Student: The target is a bacterial DUF433 domain-containing protein: MKTYSEVITISPEIMHGTPVFSGTRVPIQTAIDYFKGGETIDDFLEGFPSVTKEQVLQLLDLLVTNLPVFAA

The starting binder is an antibody Fv, numbered sequentially along each chain: VH: QVQLQESGPGLVKPSQTLSLTCTVSGYSITRSFYWNWIRQHPGKGLEWIGYIYYSGSINYNPSLKSRVTISRDTSKNQFSLKLSSVTAADTAVYYCARAGYDTFYWGQGTLVTVSS VL: DVVMTQSPLSLPVTLGQPASISCRSSQSLQEEGVPAYLEWFQQRPGQSPRLLIYGGSSRFSGVPDRFSGSGSGTDFTLKISRVEAEDVGVYYCYQTYTTVPTFGQGTKLEIK

Here is the predicted structure of the unmutated complex.
Amino acid sequence: MKTYSEVITISPEIMHGTPVFSGTRVPIQTAIDYFKGGETIDDFLEGFPSVTKEQVLQLLDLLVTNLPVFAA
Amino acid sequence: QVQLQESGPGLVKPSQTLSLTCTVSGYSITRSFYWNWIRQHPGKGLEWIGYIYYSGSINYNPSLKSRVTISRDTSKNQFSLKLSSVTAADTAVYYCARAGYDTFYWGQGTLVTVSS
Amino acid sequence: DVVMTQSPLSLPVTLGQPASISCRSSQSLQEEGVPAYLEWFQQRPGQSPRLLIYGGSSRFSGVPDRFSGSGSGTDFTLKISRVEAEDVGVYYCYQTYTTVPTFGQGTKLEIK
Repeated sequence: MKTYSEVITISPEIMHGTPVFSGTRVPIQTAIDYFKGGETIDDFLEGFPSVTKEQVLQLLDLLVTNLPVFAA
Repeated sequence: QVQLQESGPGLVKPSQTLSLTCTVSGYSITRSFYWNWIRQHPGKGLEWIGYIYYSGSINYNPSLKSRVTISRDTSKNQFSLKLSSVTAADTAVYYCARAGYDTFYWGQGTLVTVSS
Repeated sequence: DVVMTQSPLSLPVTLGQPASISCRSSQSLQEEGVPAYLEWFQQRPGQSPRLLIYGGSSRFSGVPDRFSGSGSGTDFTLKISRVEAEDVGVYYCYQTYTTVPTFGQGTKLEIK
């Protein structure tokens, strides 16, 4: 399983600290906005070809493993 | 495939406001990307004017900021440029463009001449 | 503003020969682990510009493999391995590292 730092890069010098897919200039928020808008992973990858499908799937895996526990 | 088309008057008198609209087809301007205005002076290079981001955030070239307004009409999938108090130095081909991190698509360009 | 300096400004080339265009920025366009914020555009006579290279070295979709980009930091190069007649035009480098994107002056490629 990939760690957070292997999938996401955050640096104050990079886009004012905006999280990006590692090795790319593409913000994580851009992918999230695509999916919230009903777009597929494949549609996202067509628009942002520097990102791999593996990276998107790994991002989704990390979101699940890092969810806080919520009281009902 | 995204297509961008500039429209507006080709001739503007000095001191008036230059007004252009970019009509976007094949992609929603609120989905993603930076929606840019860029101009090319006759016989010279390219100058970035500003953008409206898909979120609605706007950024302008500081050299033009006092005279420029960028806006959008999301119901028509259009974004627009207004440049006030124009002079002959504002004569240029004006392009709209969709800029991504890994992609960049330009409109056809429209010549705007500022002349008495 | 980041100053983008292209060299040469005029580039006459014999068909089938290589061409090389330099772009130098007044500050670094690259952070560790991230591709450079440097694009190359081609503008053929009478046409709008089109993207050739993004991130310093990645070829955009549909761009022939005779085009390549290289460099890092402040020094970048666009190469055409074998110039063809349709390569005539003006080539621009462009940075988005800062909040005010800037273009190079352009390099006019001509067939001699």

Where do they meet?

Tutor: The light chain covers the target's loops around Ile14 and Arg25. The heavy chain reaches Arg25 too, along with Asp33, Tyr34, Glu39 and the stretch from Gly47 to Ser50. All structures and outcomes here are computed, not measured, and may be mistaken.

Student: Heavy-chain Asp102 lies against target Phe48, Pro49 and Ser50, hydrogen-bonding to Ser50. Light-chain Glu31 touches target Ile14 and the like-charged Glu13. Judge D102Y/E31N: does binding drop?

Tutor: Yes, the prediction drops sharply, with no reliable pose. Losing the Ser50 hydrogen bonds could explain it, but the two edits can't be separated.

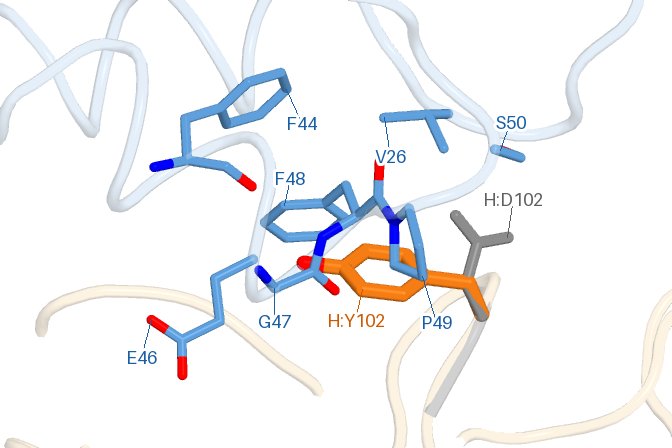
Heavy-chain D102Y overlaid on the earlier pose near target Phe48 to Ser50, with the old side chain gray, the new orange and the target blue. The close-ups each come from a single predicted structure, whose polar contacts are dashed; the text follows the consensus of the predictions, so the two can differ.

Student: Light-chain Gly55 only grazes target Arg25. Does G55K undermine the starting design?

Tutor: Yes, predicted binding is far worse, and the placement is uncertain. Lysine probably adds unwelcome bulk and positive charge beside the arginine.

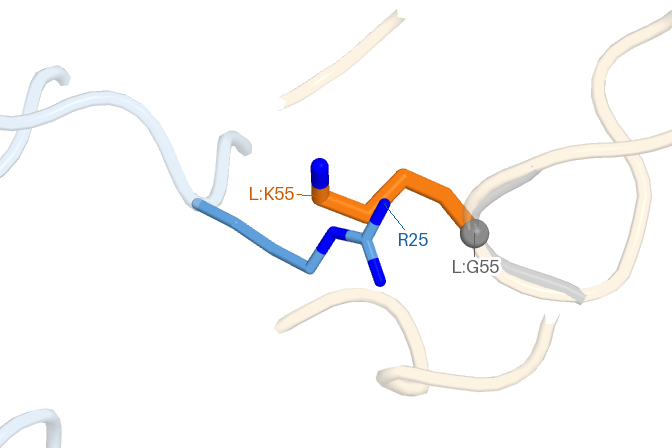
Light-chain G55K overlaid on the earlier pose beside target Arg25.

Student: Back at heavy-chain Asp102, which bonds to target Ser50, what is the impact of D102W alone?

Tutor: Computed binding strength falls steeply, with no dependable complex. Tryptophan is much larger and lacks the carboxylate, so this spot likely needs a compact hydrogen-bond acceptor.

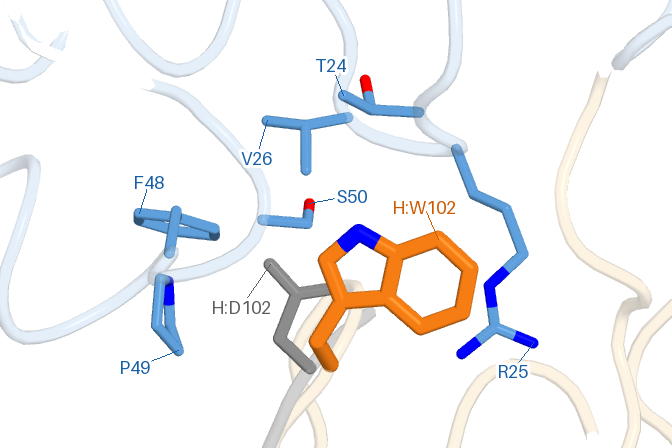
Heavy-chain D102W overlaid on the earlier pose near target Arg25 and Phe48 to Ser50.

Student: Light-chain Tyr37 rests on target Arg25. Should I expect Y37F to leave binding intact, or change it?

Tutor: Expect it to stay about intact. Phenylalanine keeps the Arg25 contact and also touches target Met15, so the hydroxyl seems dispensable. The starting design remains the best so far.

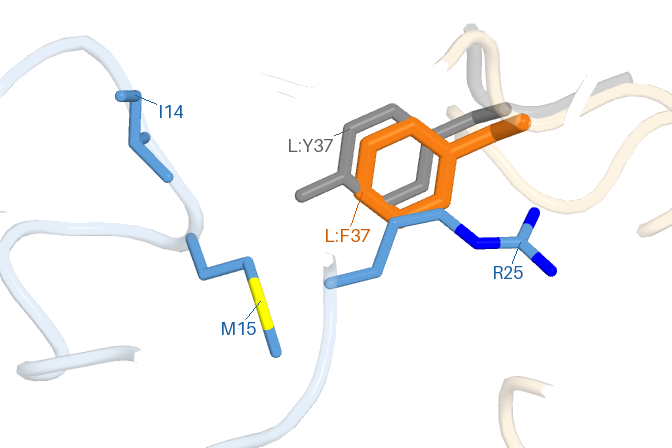
Light-chain Y37F with target Ile14, Met15 and Arg25.

Student: Light-chain Glu39 forms a salt bridge with target Arg25. Would the binder do better or worse after E39Y?

Tutor: Much worse, by prediction, and no trustworthy pose emerges. A bulky, neutral tyrosine can't supply the countercharge that Arg25 apparently needs here.

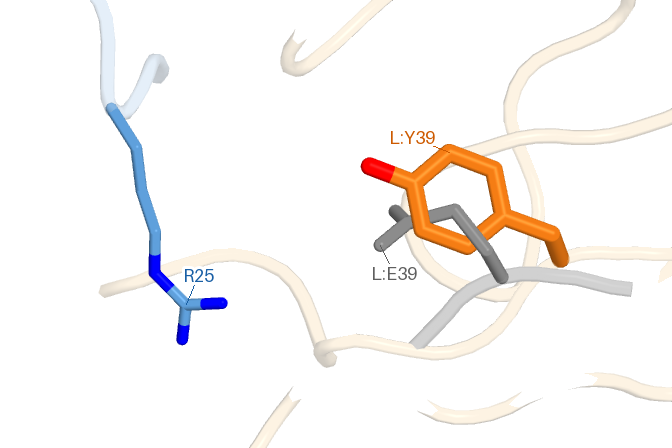
Light-chain E39Y with target Arg25.

Student: Heavy-chain Tyr101 contacts target Met15, Arg25, Val26, Pro27 and Phe48, with a backbone hydrogen bond to Arg25. Light-chain Leu38 just brushes Arg25. Does Y101Q/L38Y reduce binding?

Tutor: Yes, modelled binding is greatly reduced, with no settled arrangement. Either edit could be responsible, though a larger ring at light-chain 38 may disturb the loop that holds Arg25.

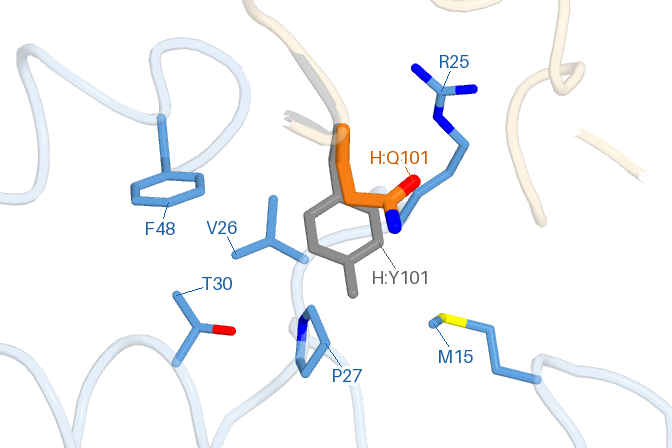
Heavy-chain Y101Q with target Met15, Arg25 to Pro27 and Phe48.

Student: Light-chain Tyr54, in the framework, lightly touches target Arg25, Pro49 and Ser50. Judge Y54D: does binding drop?

Tutor: Yes, it is predicted to plunge, leaving the pose in doubt. Such faint contacts don't explain that; perhaps the ring supports neighboring binder loops.

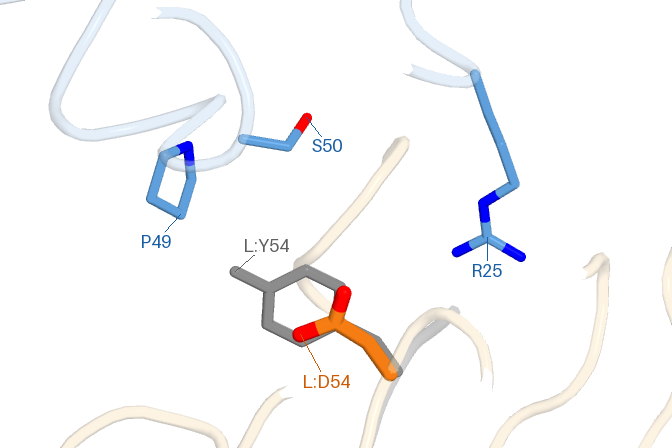
Light-chain Y54D overlaid on the earlier pose near target Arg25, Pro49 and Ser50.

Student: Light-chain Glu31 sits by target Glu13 and Ile14, and light-chain Tyr37 on Arg25. Does E31Y/Y37F undermine what already works?

Tutor: No, it builds on it, with a large predicted gain. Tyr31 lies against target Glu13, Ile14 and Met15, and Phe37 against Met15 and Arg25, while heavy-chain Tyr101 lets go of Met15. Since Y37F alone changed little, E31Y probably drives the gain, removing charge repulsion and covering a hydrophobic patch. This becomes the best design so far, and both edits carry forward.

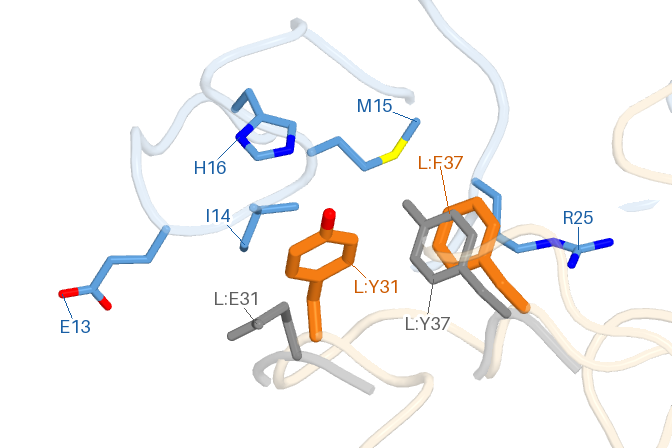
Light-chain E31Y/Y37F with target Glu13 to His16 and Arg25.

Student: Heavy-chain Asp102 still holds target Ser50, and light-chain Glu32 scarcely reaches target Ile14. What is the impact of D102G/E32V?

Tutor: Predicted binding strength decreases heavily, without a credible pose. Glycine has no side chain to bond with Ser50, a plausible cause, though E32V may contribute.

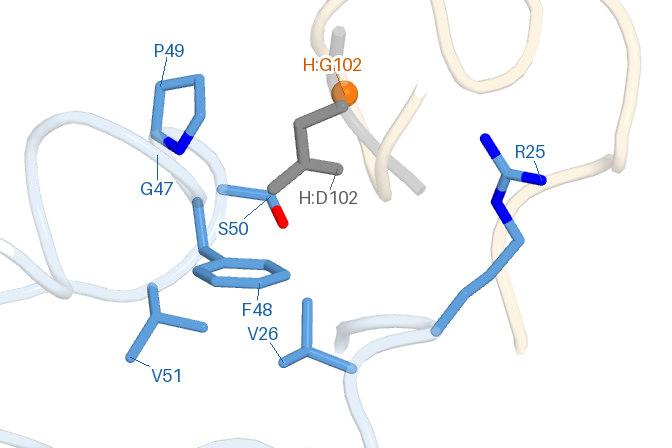
Heavy-chain D102G with target Arg25, Val26 and Gly47 to Val51.

Student: Heavy-chain Tyr53 makes only glancing contact with target Thr30. Should I expect Y53F to change binding?

Tutor: No, it is expected to stay about the same. Phe53 has no lasting target contact, suggesting the hydroxyl did little. Elsewhere, heavy-chain Tyr101 picks up target Phe48 and heavy-chain Phe33 leaves Gly47. The edit isn't kept.

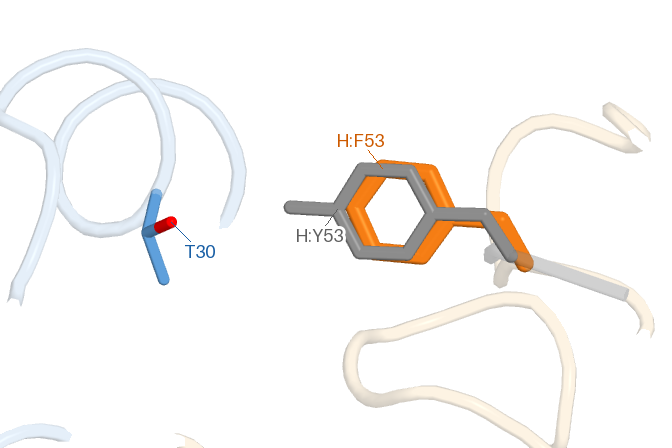
Heavy-chain Y53F with target Thr30.

Student: Heavy-chain Arg31 touches target Tyr34 and forms a salt bridge with target Glu39, while heavy-chain Asp102 bonds to Ser50. Better or worse after R31S/D102E?

Tutor: Far worse, the predictions say, with no convincing placement. Glutamate keeps the charge but may be too long for the Ser50 bonds. Serine also gives up the Arg31 contacts, so the cause is ambiguous.

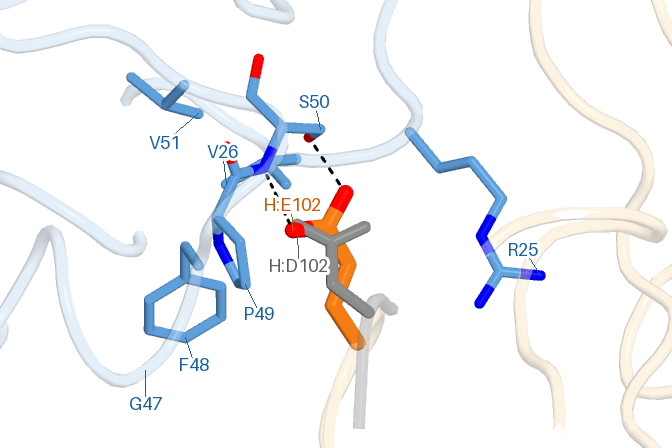
Heavy-chain D102E with target Arg25, Val26 and Gly47 to Val51.

Student: Does heavy-chain R31I alone, replacing that partner of target Tyr34 and Glu39, reduce binding?

Tutor: No, predicted binding holds. Isoleucine loses the salt bridge but still touches both residues. Heavy-chain Phe33 trades target Gly47 for Tyr34, and heavy-chain Thr103 meets Gly47. The bridge seems optional, at least when packing remains. The best design so far keeps Arg31.

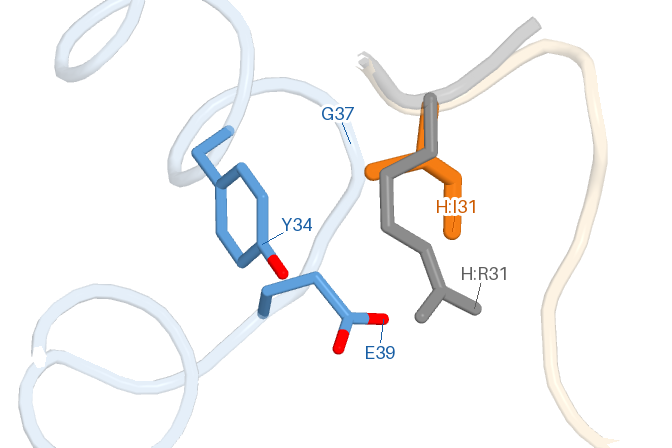
Heavy-chain R31I with target Tyr34, Gly37 and Glu39.

Student: Light-chain Val34 nestles against target Ile14 and Arg25, and heavy-chain Asp102 against Phe48 to Ser50. Judge V34W/D102I: does binding drop?

Tutor: Yes, it drops steeply in the modelling, and the pose is unreliable. Isoleucine's side chain can't hydrogen-bond to Ser50, and tryptophan may crowd the Ile14 contact. Their shares of the loss are unknown.

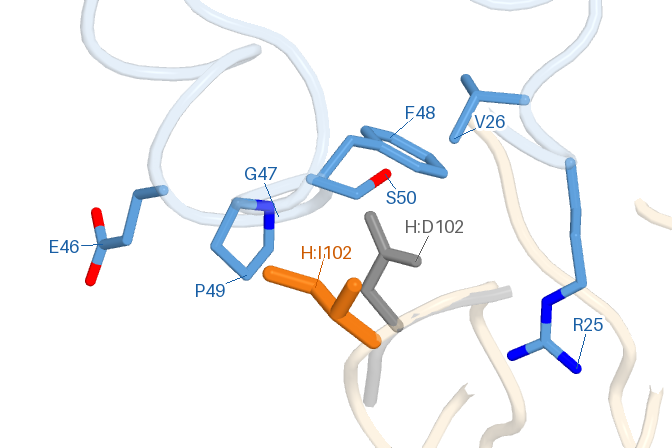
Heavy-chain D102I overlaid on the earlier pose near target Arg25 and Phe48 to Ser50.

Student: Heavy-chain Tyr101 now touches target Arg25, Val26 and Pro27, with its backbone bond to Arg25. Does Y101E undermine the best design so far?

Tutor: No, predicted binding improves, and the edit is kept. Glutamate makes the same contacts, so they don't explain the gain. Negative charge near Arg25 may help, although no salt bridge appears. The ring seems unnecessary here, which casts some suspicion on L38Y in the Y101Q/L38Y variant.

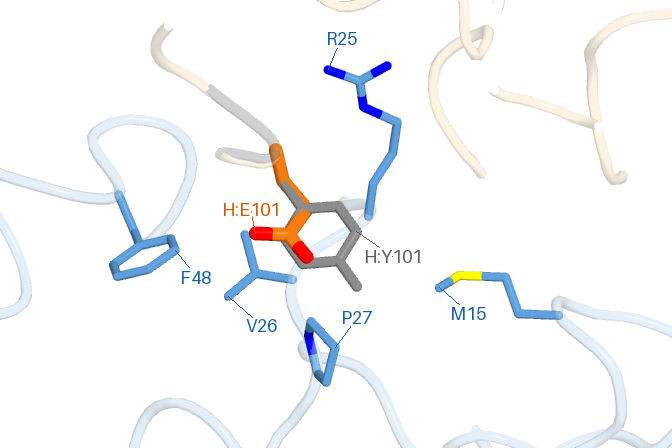
Heavy-chain Y101E with target Met15, Arg25 to Pro27 and Phe48.

Student: Heavy-chain Tyr27 hydrogen-bonds to target Tyr34. What is the impact of Y27F?

Tutor: Computed binding strength increases, so this edit is kept too. Phe27 packs against Tyr34 instead. Heavy-chain Phe33 shifts from target Gly47 to Tyr34, and heavy-chain Arg31 gains contact with target Gly37, including a hydrogen bond to its backbone. Dropping the hydroxyl may let the loop settle more snugly.

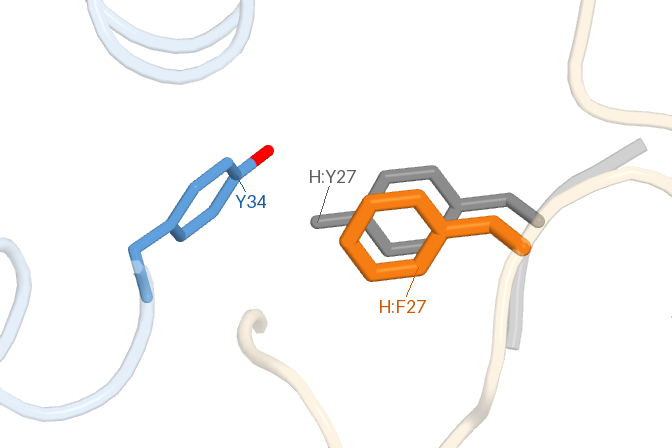
Heavy-chain Y27F with target Tyr34.

Student: Which design comes out best overall?

Tutor: The one with light-chain E31Y/Y37F and heavy-chain Y27F/Y101E. It is predicted to bind far better than the start, with a confidently modelled interface: VH: QVQLQESGPGLVKPSQTLSLTCTVSGFSITRSFYWNWIRQHPGKGLEWIGYIYYSGSINYNPSLKSRVTISRDTSKNQFSLKLSSVTAADTAVYYCARAGEDTFYWGQGTLVTVSS VL: DVVMTQSPLSLPVTLGQPASISCRSSQSLQYEGVPAFLEWFQQRPGQSPRLLIYGGSSRFSGVPDRFSGSGSGTDFTLKISRVEAEDVGVYYCYQTYTTVPTFGQGTKLEIK

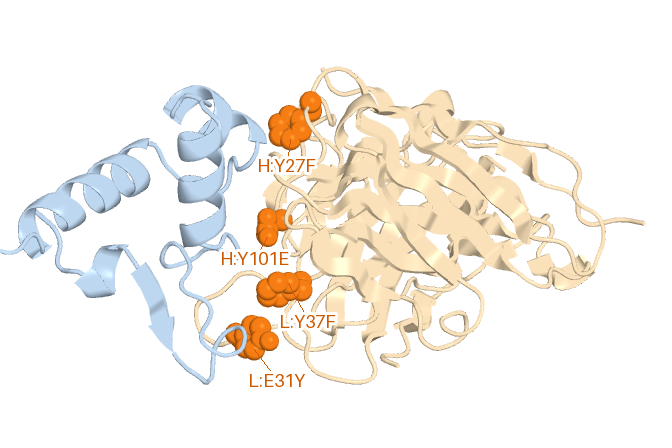
The whole final complex, with the target pale blue, the binder pale orange and the changed side chains as orange spheres.

Student: So what does this target want from a binder?

Tutor: The predictions favor surrounding target Arg25, with an acid at light-chain 39, backbone hydrogen bonds from light-chain Ala36 and heavy-chain 101, and preferably glutamate at 101. They favor aspartate at heavy-chain 102 for target Ser50: every variant replacing it fared far worse, though only D102W was tried alone.

Aromatic rings at light-chain 31 and 37 suit the target's Ile14 and Met15 patch, and phenylalanine at heavy-chain 27 suits target Tyr34. Heavy-chain 31 accepts arginine or isoleucine, and heavy-chain 53 tyrosine or phenylalanine.

The predictions argue against an acid facing target Glu13, lysine at light-chain 55 beside Arg25, and swapping light-chain Tyr54 for aspartate, however little that ring touches the target.